Reshaping a minibinder against a Mesorhizobium cupin

The target is a cupin from Mesorhizobium, possibly one domain of a larger protein: MRGDPGRRVRARPPGRAEQREIRAEIGPVFASTSAPGPVYSPAMAHVIERDSWAEAPDRWKGELQCGQFGANSCLIFNYQPTVGGGPRLHKHPYAEIFVIRSGTGLFTIGDREIKATAGQILIVPPDTPHKFTNLGPGPLESTDIHENGHFITEWLE

The starting binder has 75 residues: PPEPSSPADQALLQEARALFYRYELASEGGGPNSEEEQRRRRRLRRDLERILERLNPRSAAYREALRLLQMTEPY

This is the structural model for those sequences.
């Protein structure tokens, strides 16, 4: 098993998309304490250093598609430095979770408008149109969790 | 409401558009997760940010350049 089993191709906005692969062999039914059976290399913990995901050392901005590590999520370290910054209306075929780190944003999720600030968690269900903007005065920062191993975005505006 | 864009602002916007579409045309390599693609995307964002710093932030040109920058972000 080595290729992606298919790819969602969205209408051509500039810039994205979009967006994994050792010989991995599953070992024996069970391992013993000392005797080697067929060699198997269990998956190791992955430690992703800030230098690997951060676009600058002093900025909460970056992305990580965790599907490459066998996890069913992607992370966005969201940084909106200017008042009014934020994406246009869009949706995903999976849920998205926003953990607000600092600042204040106006989130439109479905037909609701929610003023969100540090410590709050917003959960956008699958196929739910949403957008957000930084209300200021400082940067809006969040950790955004997509419940899929790679990004899929349908722009509605 | 945005202010009309000066000729200088219009030239900066055209520069931003050229950068953005050159990035799209050169898209290739190891896919969206590749180290190369991440470096190219970071470079594009940085260049667009420099243009935004030079634009009148109340102008229509600033709004359009900001849209281009936003299109380089995952959401």
């Amino acid at each position: 098993m080595r290729g992606d089993p298919g790819r969602r191709v969205r209408a051509r906005p500039p810039g994205r998309a979009e967006q994994r692969e050792i010989r991995a062999e599953i070992g024996p039914v069970f391992a013993s304490t000392s005797a080697p059976g067929p060699v198997y290399s269990p998956a190791m913990a992955h430690v992703i250093e800030r230098d690997s995901w951060a676009e600058a050392p002093d900025r909460w901005k970056g992305e990580l598609q965790c599907g490459q590590f066998g996890a069913n999520s992607c992370l966005i370290f969201n940084y909106q430095p200017t008042v009014g910054g934020g994406p246009r209306l869009h949706k995903h075929p999976y849920a998205e979770i926003f953990v607000i780190r600092s600042g204040t944003g106006l989130f439109t999720i479905g037909d609701r408008e929610i003023k969100a600030t540090a410590g709050q968690i917003l959960i956008v269900p699958p196929d739910t149109p949403h957008k957000f903007t930084n209300l200021g005065p400082g940067p809006l920062e969040s950790t955004d969790i997509h419940e899929n191993g790679h990004f899929i975005t349908e722009w509605l505006e | 409401p945005p202010e009309p864009s000066s000729p200088a602002d219009q030239a900066l916007l055209q520069e931003a558009r050229a950068l953005f579409y050159r990035y799209e045309l050169a898209s290739e390599g190891g896919g969206p997760n590749s180290e190369e693609e991440q470096r190219r995307r970071r470079r594009l964002r940085r260049d667009l940010e420099r243009i935004l710093e030079r634009l009148n932030p109340r102008s229509a040109a600033y709004r359009e350049a900001l849209r281009l920058l936003q299109m380089t972000e995952p959401y």

All structures and binding outcomes here are computed predictions, and none has been measured in an experiment.

The site has two parts. On a charged patch, binder helix 2 forms salt bridges: Arg41 with target Glu63, Arg45 with target Glu55 and Glu63, and Glu49 with target Arg59. Nearby, the binder's tail sets Tyr75 into a pocket lined by target Pro87, His90, Phe132 and Trp155. Each variant makes swaps in the best binder so far, the parent sequence.

The first variant changes glutamate 49 to arginine, methionine 71 to lysine, glutamate 73 to methionine and tyrosine 75 to phenylalanine. The glutamates pair with target Arg59 and Lys61, Met71 grazes target Arg88, and Tyr75 hydrogen-bonds to target Gln80. The modelled interaction gets weaker, with no reliable placement. Lost salt bridges, added positive charge and the missing hydroxyl could all contribute.

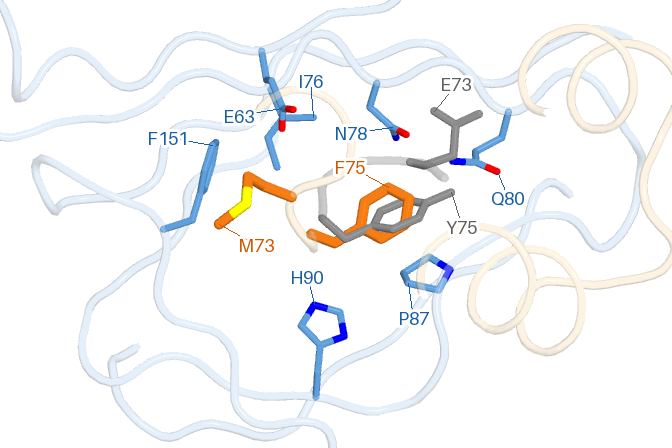
Tyrosine 75 to phenylalanine and glutamate 73 to methionine, with old side chains gray, new ones orange, and target residues including Gln80 and His90 blue. In every panel, a dashed line is a polar contact in that particular model; the text goes by what most predictions agree on, which may be fewer bonds.

Next come asparagine 56 to alanine, at a position without lasting contact, and glutamate 73 to threonine, at the bridge to target Lys61. The prediction is essentially unchanged, so the parent stays. Thr73 only brushes target Lys61 and Trp155, while the binder shifts and its Tyr75 changes hydrogen-bond partners. That bridge seems dispensable.

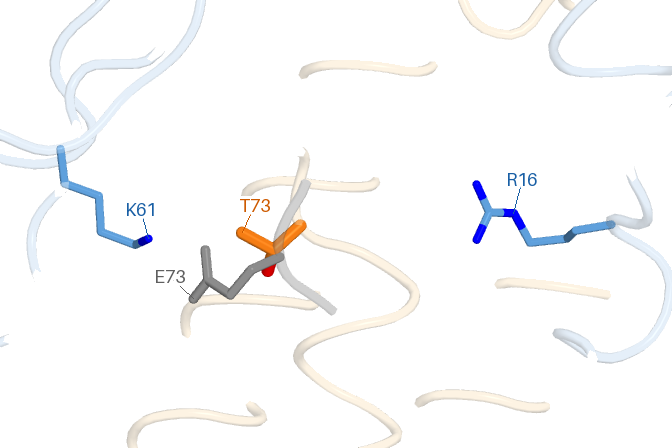
Glutamate 73 to threonine, with target Arg16 and Lys61.

Leucine 66 to valine and arginine 67 to glutamate alter helix 3 residues that have no steady partner. The variant comes out level in the prediction and is set aside. Although the binder moves, neither new side chain engages the target.

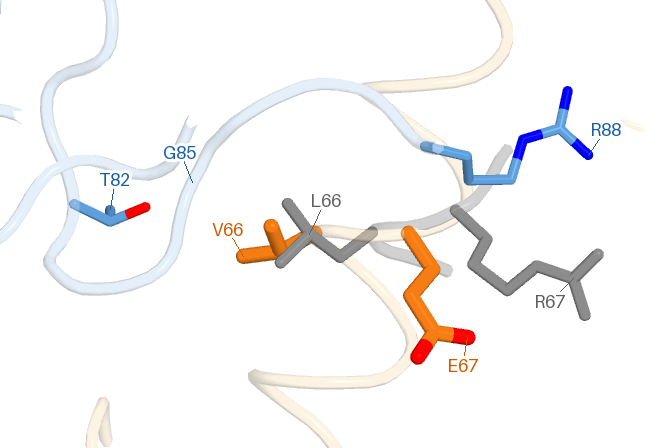
Leucine 66 to valine and arginine 67 to glutamate, with target Thr82, Gly85 and Arg88.

Glutamate 24 to tyrosine, on helix 1 and out of regular contact, is paired with glutamate 49 to lysine, at the bridge to target Arg59. The pair is predicted to weaken binding, and the docking becomes uncertain. A lysine facing an arginine plausibly turns attraction into repulsion, though the tyrosine may share the blame.

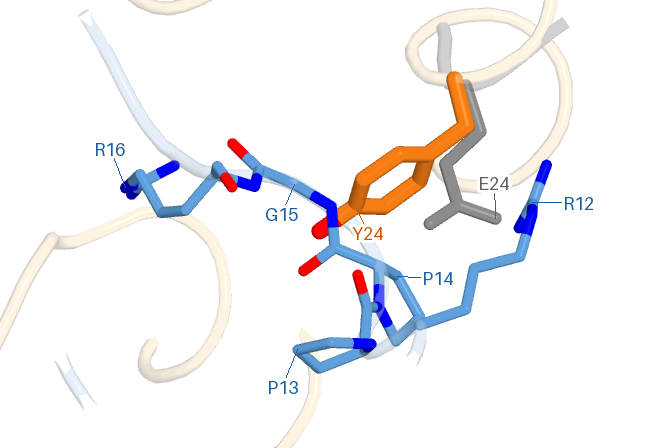
Glutamate 24 to tyrosine, laid onto the parent's pose, with target Arg12 through Arg16.

Another variant combines tyrosine 23 to arginine, glutamate 24 to arginine, arginine 45 to glutamate and glutamine 70 to arginine. The first two positions lack stable contacts, Arg45 bridges target Glu55 and Glu63, and Gln70 skims target Gly85 and Gly86. It underperforms in silico and has no dependable pose. A carboxylate placed between two target carboxylates is the likeliest problem, but it is not tested alone.

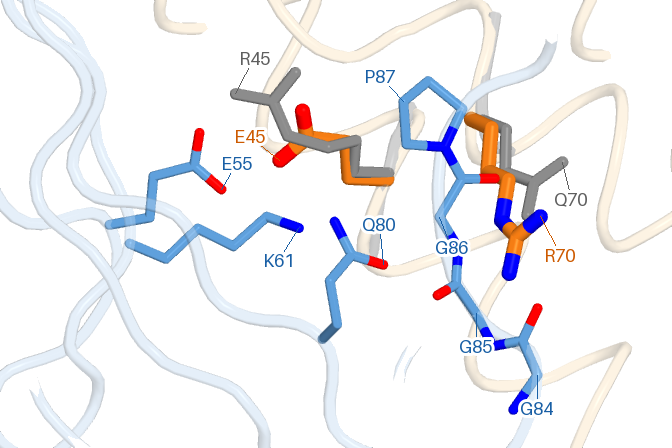
Arginine 45 to glutamate and glutamine 70 to arginine, laid onto the parent's pose, with target Glu55, Lys61 and Gln80.

Still on the starting sequence, the swaps are tyrosine 21 to aspartate, glutamate 35 to leucine, glutamate 49 to tyrosine and methionine 71 to glutamate. Only Glu49, paired with target Arg59, and Met71, grazing target Arg88, have regular partners. The modelled interaction gets stronger, and all four swaps enter the parent sequence. In a shifted pose, Tyr49 lies against target Lys61 and Glu71 forms a salt bridge with target Arg88, while Asp21 and Leu35 remain free. The ring packing and new charge pair may together outweigh the lost bridge.

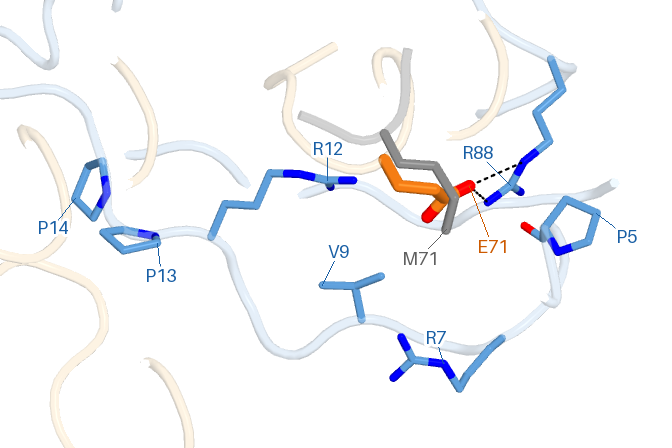
Methionine 71 to glutamate, with target Arg7, Arg12 and Arg88.

Serine 27 to alanine and glutamine 38 to alanine trim a loop residue and a helix 2 residue, neither in steady contact. The variant comes out behind in the prediction and cannot be placed reliably. The parent's contacts do not explain this.

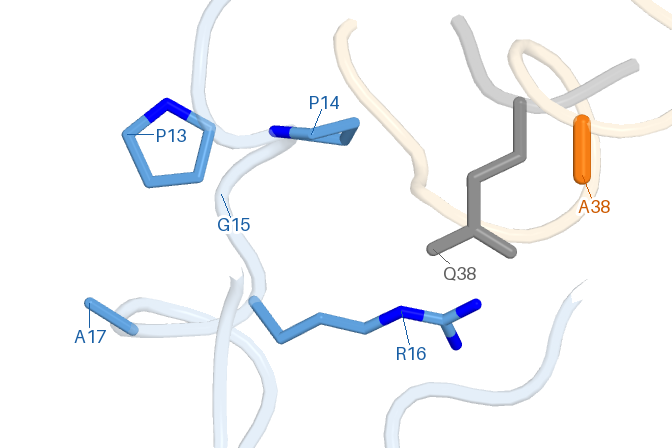
Glutamine 38 to alanine, with target Pro13 through Ala17.

Arginine 45 to alanine removes a side chain that now bridges target Glu55 while lying near the like-charged target Lys61. This single swap is predicted to weaken binding, leaving no well-defined complex. The arginine's attraction to the acidic patch apparently matters more than any repulsion from the lysine.

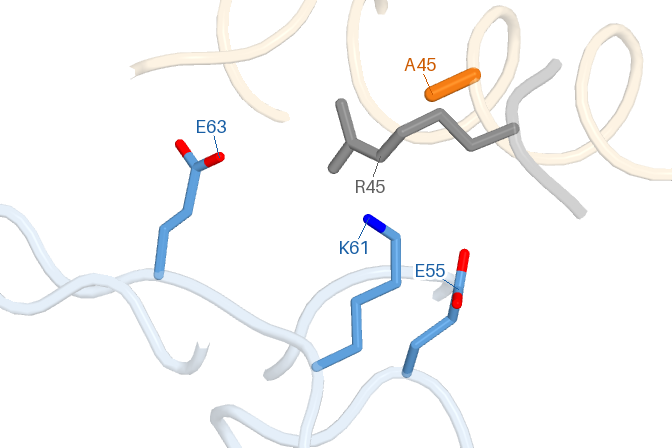
Arginine 45 to alanine, with target Glu55, Lys61 and Glu63.

On helix 3, arginine 63 to tyrosine accompanies leucine 66 to valine. Arg63 has no regular partner, and Leu66 just reaches target Thr82. The variant outperforms in silico and becomes the parent. Both new residues touch Thr82 lightly, but the binder resettles and gains backbone hydrogen bonds, from Pro74 to target Thr153 and from Tyr75 to target His146. The benefit may come through better seating of the tail, and neither swap can claim it alone.

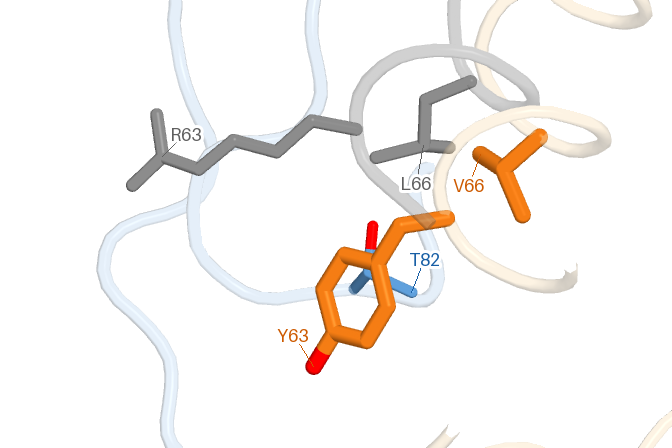
Leucine 66 to valine and arginine 63 to tyrosine, with target Thr82.

Arginine 41 to serine and glutamate 71 to lysine change a residue now only brushing target Glu63 and one bridged to target Arg88. The modelled interaction gets much weaker, with no trustworthy pose. Both swaps plausibly spoil the charge match, withdrawing a positive charge near an acid and adding one near an arginine.

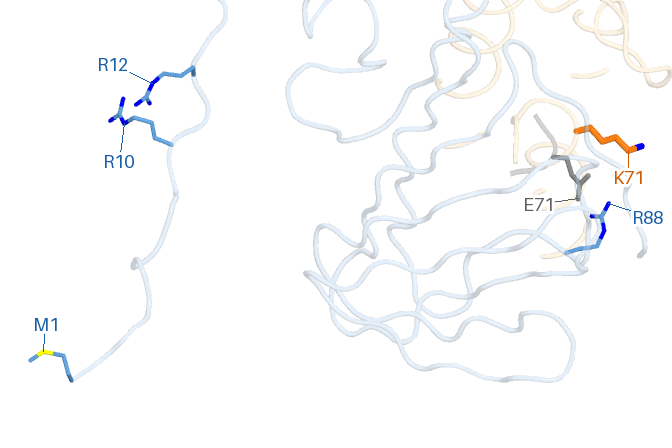
Glutamate 71 to lysine, with target Arg10, Arg12 and Arg88.

Leucine 35 to phenylalanine comes with arginine 41 to aspartate. Leu35 by now rests on target Gln68, and Arg41 is at the edge of target Glu63. The variant falls far behind in the prediction. Asp41 finds target Arg12 in a shifted pose, but Phe35 hardly meets Gln68, and binder Asn33, Gln38 and Arg42 lose their holds on target Phe151, Gln65 and Ala54, respectively. The new salt bridge seems poor compensation for that loosening.

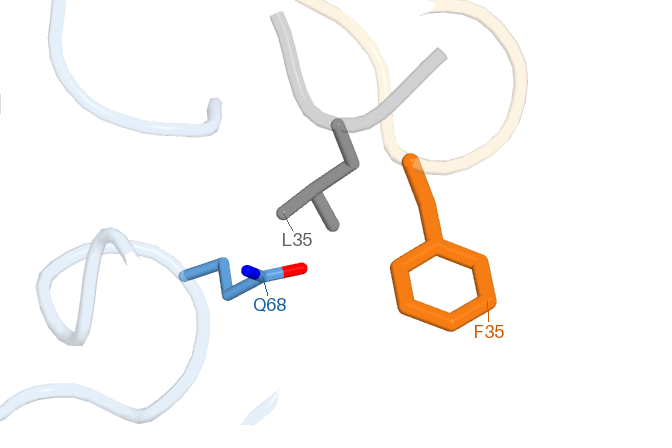
Leucine 35 to phenylalanine, with target Gln68 and the old binder laid onto the new pose.

Glutamate 53 to aspartate shortens a helix 2 side chain that makes glancing contact with target Arg59. The swap is predicted to strengthen binding and is kept. Asp53 forms a salt bridge with Arg59, and the pose adjusts: binder Arg42 trades the target Ala54 backbone for target Glu55 and Glu63, while binder Arg46 reaches the target Ser52 backbone. With charge unchanged, the shorter reach probably positions the carboxylate better.

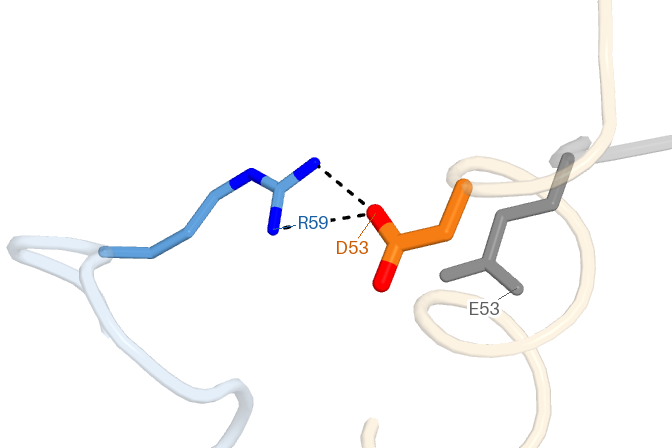
Glutamate 53 to aspartate, with target Arg59.

Arginine 67 to glutamate is now joined by glutamine 70 to asparagine. Arg67 has no stable contact, whereas Gln70 hydrogen-bonds to target Gln80. The variant comes out ahead in the prediction, and both swaps carry forward. Asn70 keeps that bond and Glu67 stays free. Elsewhere, binder Arg41 regains its bridge to target Glu63, Arg42 leaves the target glutamates for the Asp51 backbone, and Arg46 releases target Ser52. A shorter link to Gln80 may help reseat helix 2, though the charge reversal could also contribute.

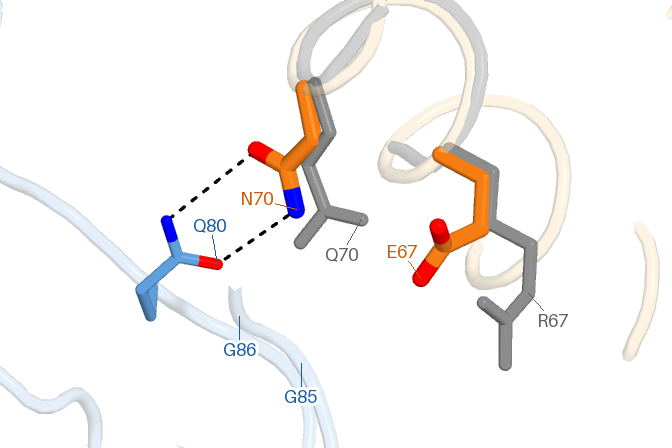
Glutamine 70 to asparagine and arginine 67 to glutamate, with target Gln80, Gly85 and Gly86.

Glutamine 10 to glutamate, outside the interface, is tried with glutamate 73 to threonine. Glu73 bridges target Lys61 but also sits near target Glu55 and Glu63. Predicted binding holds steady, and the parent is retained. Thr73 hydrogen-bonds to Lys61, so relief from repulsion may offset the lost bridge.

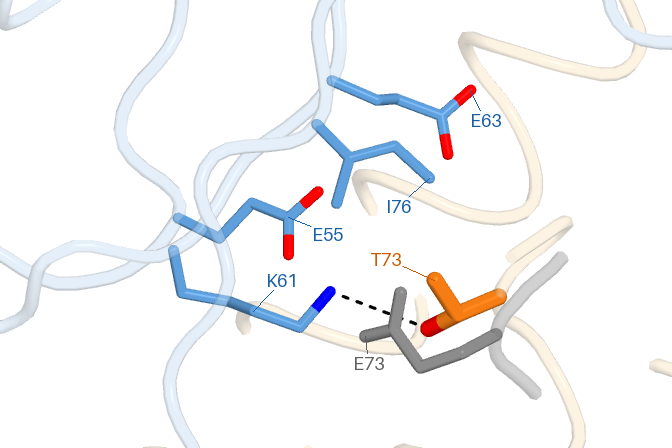
Glutamate 73 to threonine, with target Glu55, Lys61, Glu63 and Ile76.

Serine 27 to alanine returns alone, still at a position with no lasting partner. It performs on a par in silico and is not adopted. Ala27 stays unengaged, though binder Tyr49 loses its packing against target Glu55. This points to the Gln38 swap as the cause of the earlier double-alanine loss, although the parent has since changed.

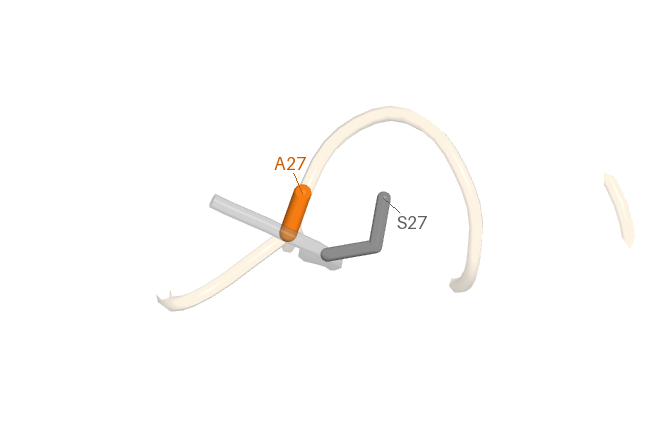
Serine 27 to alanine, with no target residue close enough to draw.

The next variant carries glycine 31 to valine, serine 34 to threonine, tyrosine 49 to phenylalanine and tyrosine 75 to arginine. Gly31 is unengaged, Ser34 grazes target Gln65, Tyr49 lies against target Glu55, Ala56, Lys61 and Tyr79, and Tyr75 fills the pocket. The modelled interaction gets far weaker, and no clear docking emerges. Arginine is probably a poor substitute for a ring among target Pro87, Phe132 and Trp155, but the other swaps cannot be cleared.

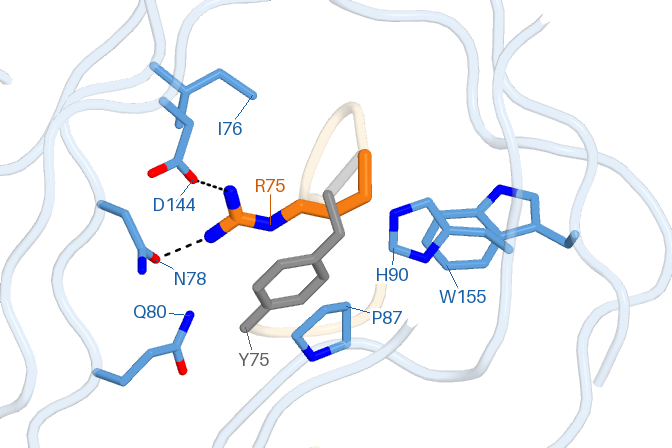
Tyrosine 75 to arginine, with target Gln80, Pro87, His90 and Trp155.

Glutamate 24 to tyrosine, arginine 41 to histidine, aspartate 53 to glutamate and threonine 72 to tyrosine are made together. Arg41 and Asp53 bridge target Glu63 and Arg59, and the others have no steady contact. The variant underperforms by a wide margin in silico, without a credible pose. Histidine is shorter than arginine and mostly neutral, and Glu53 undoes an earlier gain, so both bridges may suffer.

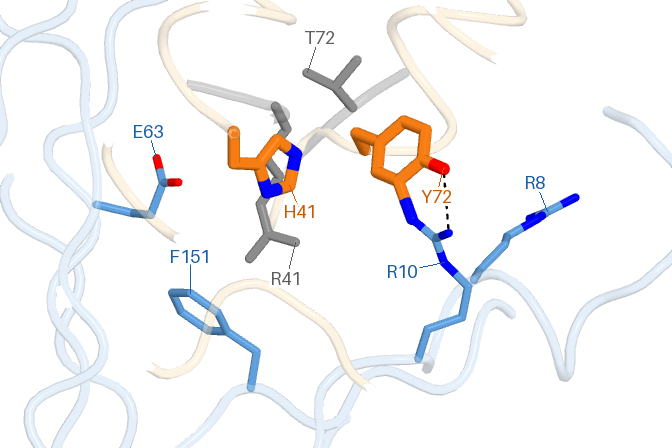
Arginine 41 to histidine and threonine 72 to tyrosine, with target Arg8, Arg10, Glu63 and Phe151.

Arginine 58 to aspartate, in a loop off the interface, is combined with glutamate 73 to threonine, again at the bridge to target Lys61. The prediction is about even, and the parent stands. Asp58 finds no partner and Thr73 hydrogen-bonds to Lys61, again suggesting that a neutral polar group suffices there.

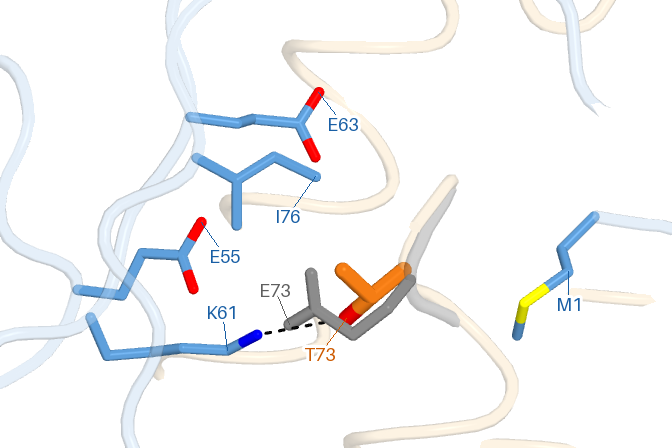
Glutamate 73 to threonine, with target Met1, Glu55, Lys61 and Glu63.

Arginine 42 to leucine is paired with asparagine 70 to aspartate. Arg42 hydrogen-bonds to the target backbone from Asp51 to Ala54 and leans on Trp53, while Asn70 bonds to target Gln80. The swaps are predicted to weaken binding greatly. Leu42 rests against target Glu55, Asp70 loses contact, and the displaced binder gives up its Arg45 bridge to target Glu63, although its Glu73 picks up target Gln80. Leucine's side chain cannot donate hydrogen bonds to backbone carbonyls, which likely explains part of the loss.

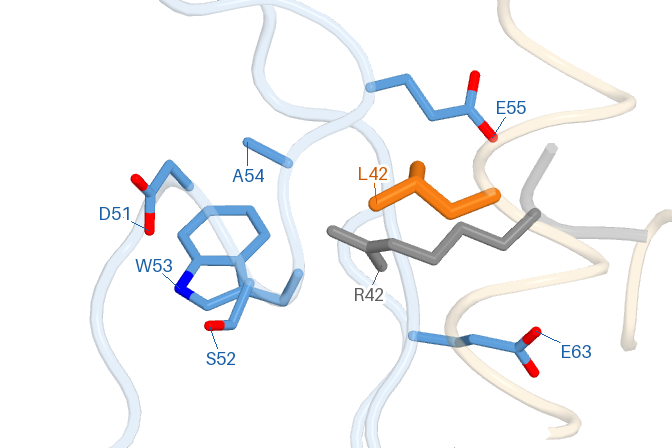
Arginine 42 to leucine, with target Asp51 through Glu55 and Glu63.

The best design is the parent that took up Glu67 and Asn70, having already gained Asp21, Leu35, Tyr49, Asp53, Tyr63, Val66 and Glu71. It has a confidently modelled interface and comes out far ahead of the start in the prediction: PPEPSSPADQALLQEARALFDRYELASEGGGPNSLEEQRRRRRLRRDLYRILDRLNPRSAAYYEAVELLNETEPY

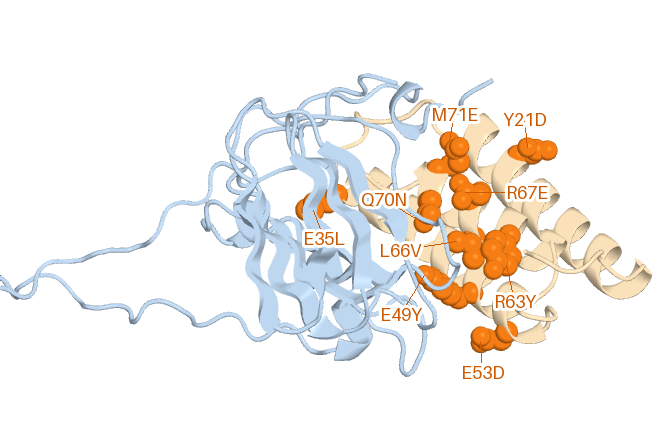
The whole final complex, with the target pale blue, the binder pale orange and side chains that differ from the start as orange spheres.

The predictions favor a binder whose helix 2 follows the target's charge pattern: arginines at 41 and 45 for the target's Glu55 and Glu63 patch, an arginine at 42 for the backbone around target Trp53, and a short acid at 53 for target Arg59. Single swaps support Arg45 and Asp53, while the rest is inferred from combined swaps and contacts. On the same helix, the favored design has Leu35 against target Gln68, Gln38 bonded to target Gln65, and an aromatic Tyr49 against target Lys61 and Tyr79.

Further along, the models favor binder Tyr62, Tyr63 and Val66 covering the target's Pro81 and Thr82 loop, a neutral amide at 70 for target Gln80, and a tail that sets Pro74 on target Phe151 and Tyr75 in the pocket. Binder position 73 accepts glutamate or threonine. The changes to avoid, as far as these predictions go, are removing or reversing the interface arginines of helix 2, trimming Gln38, and placing positive charge at binder positions 49, 71 or 75.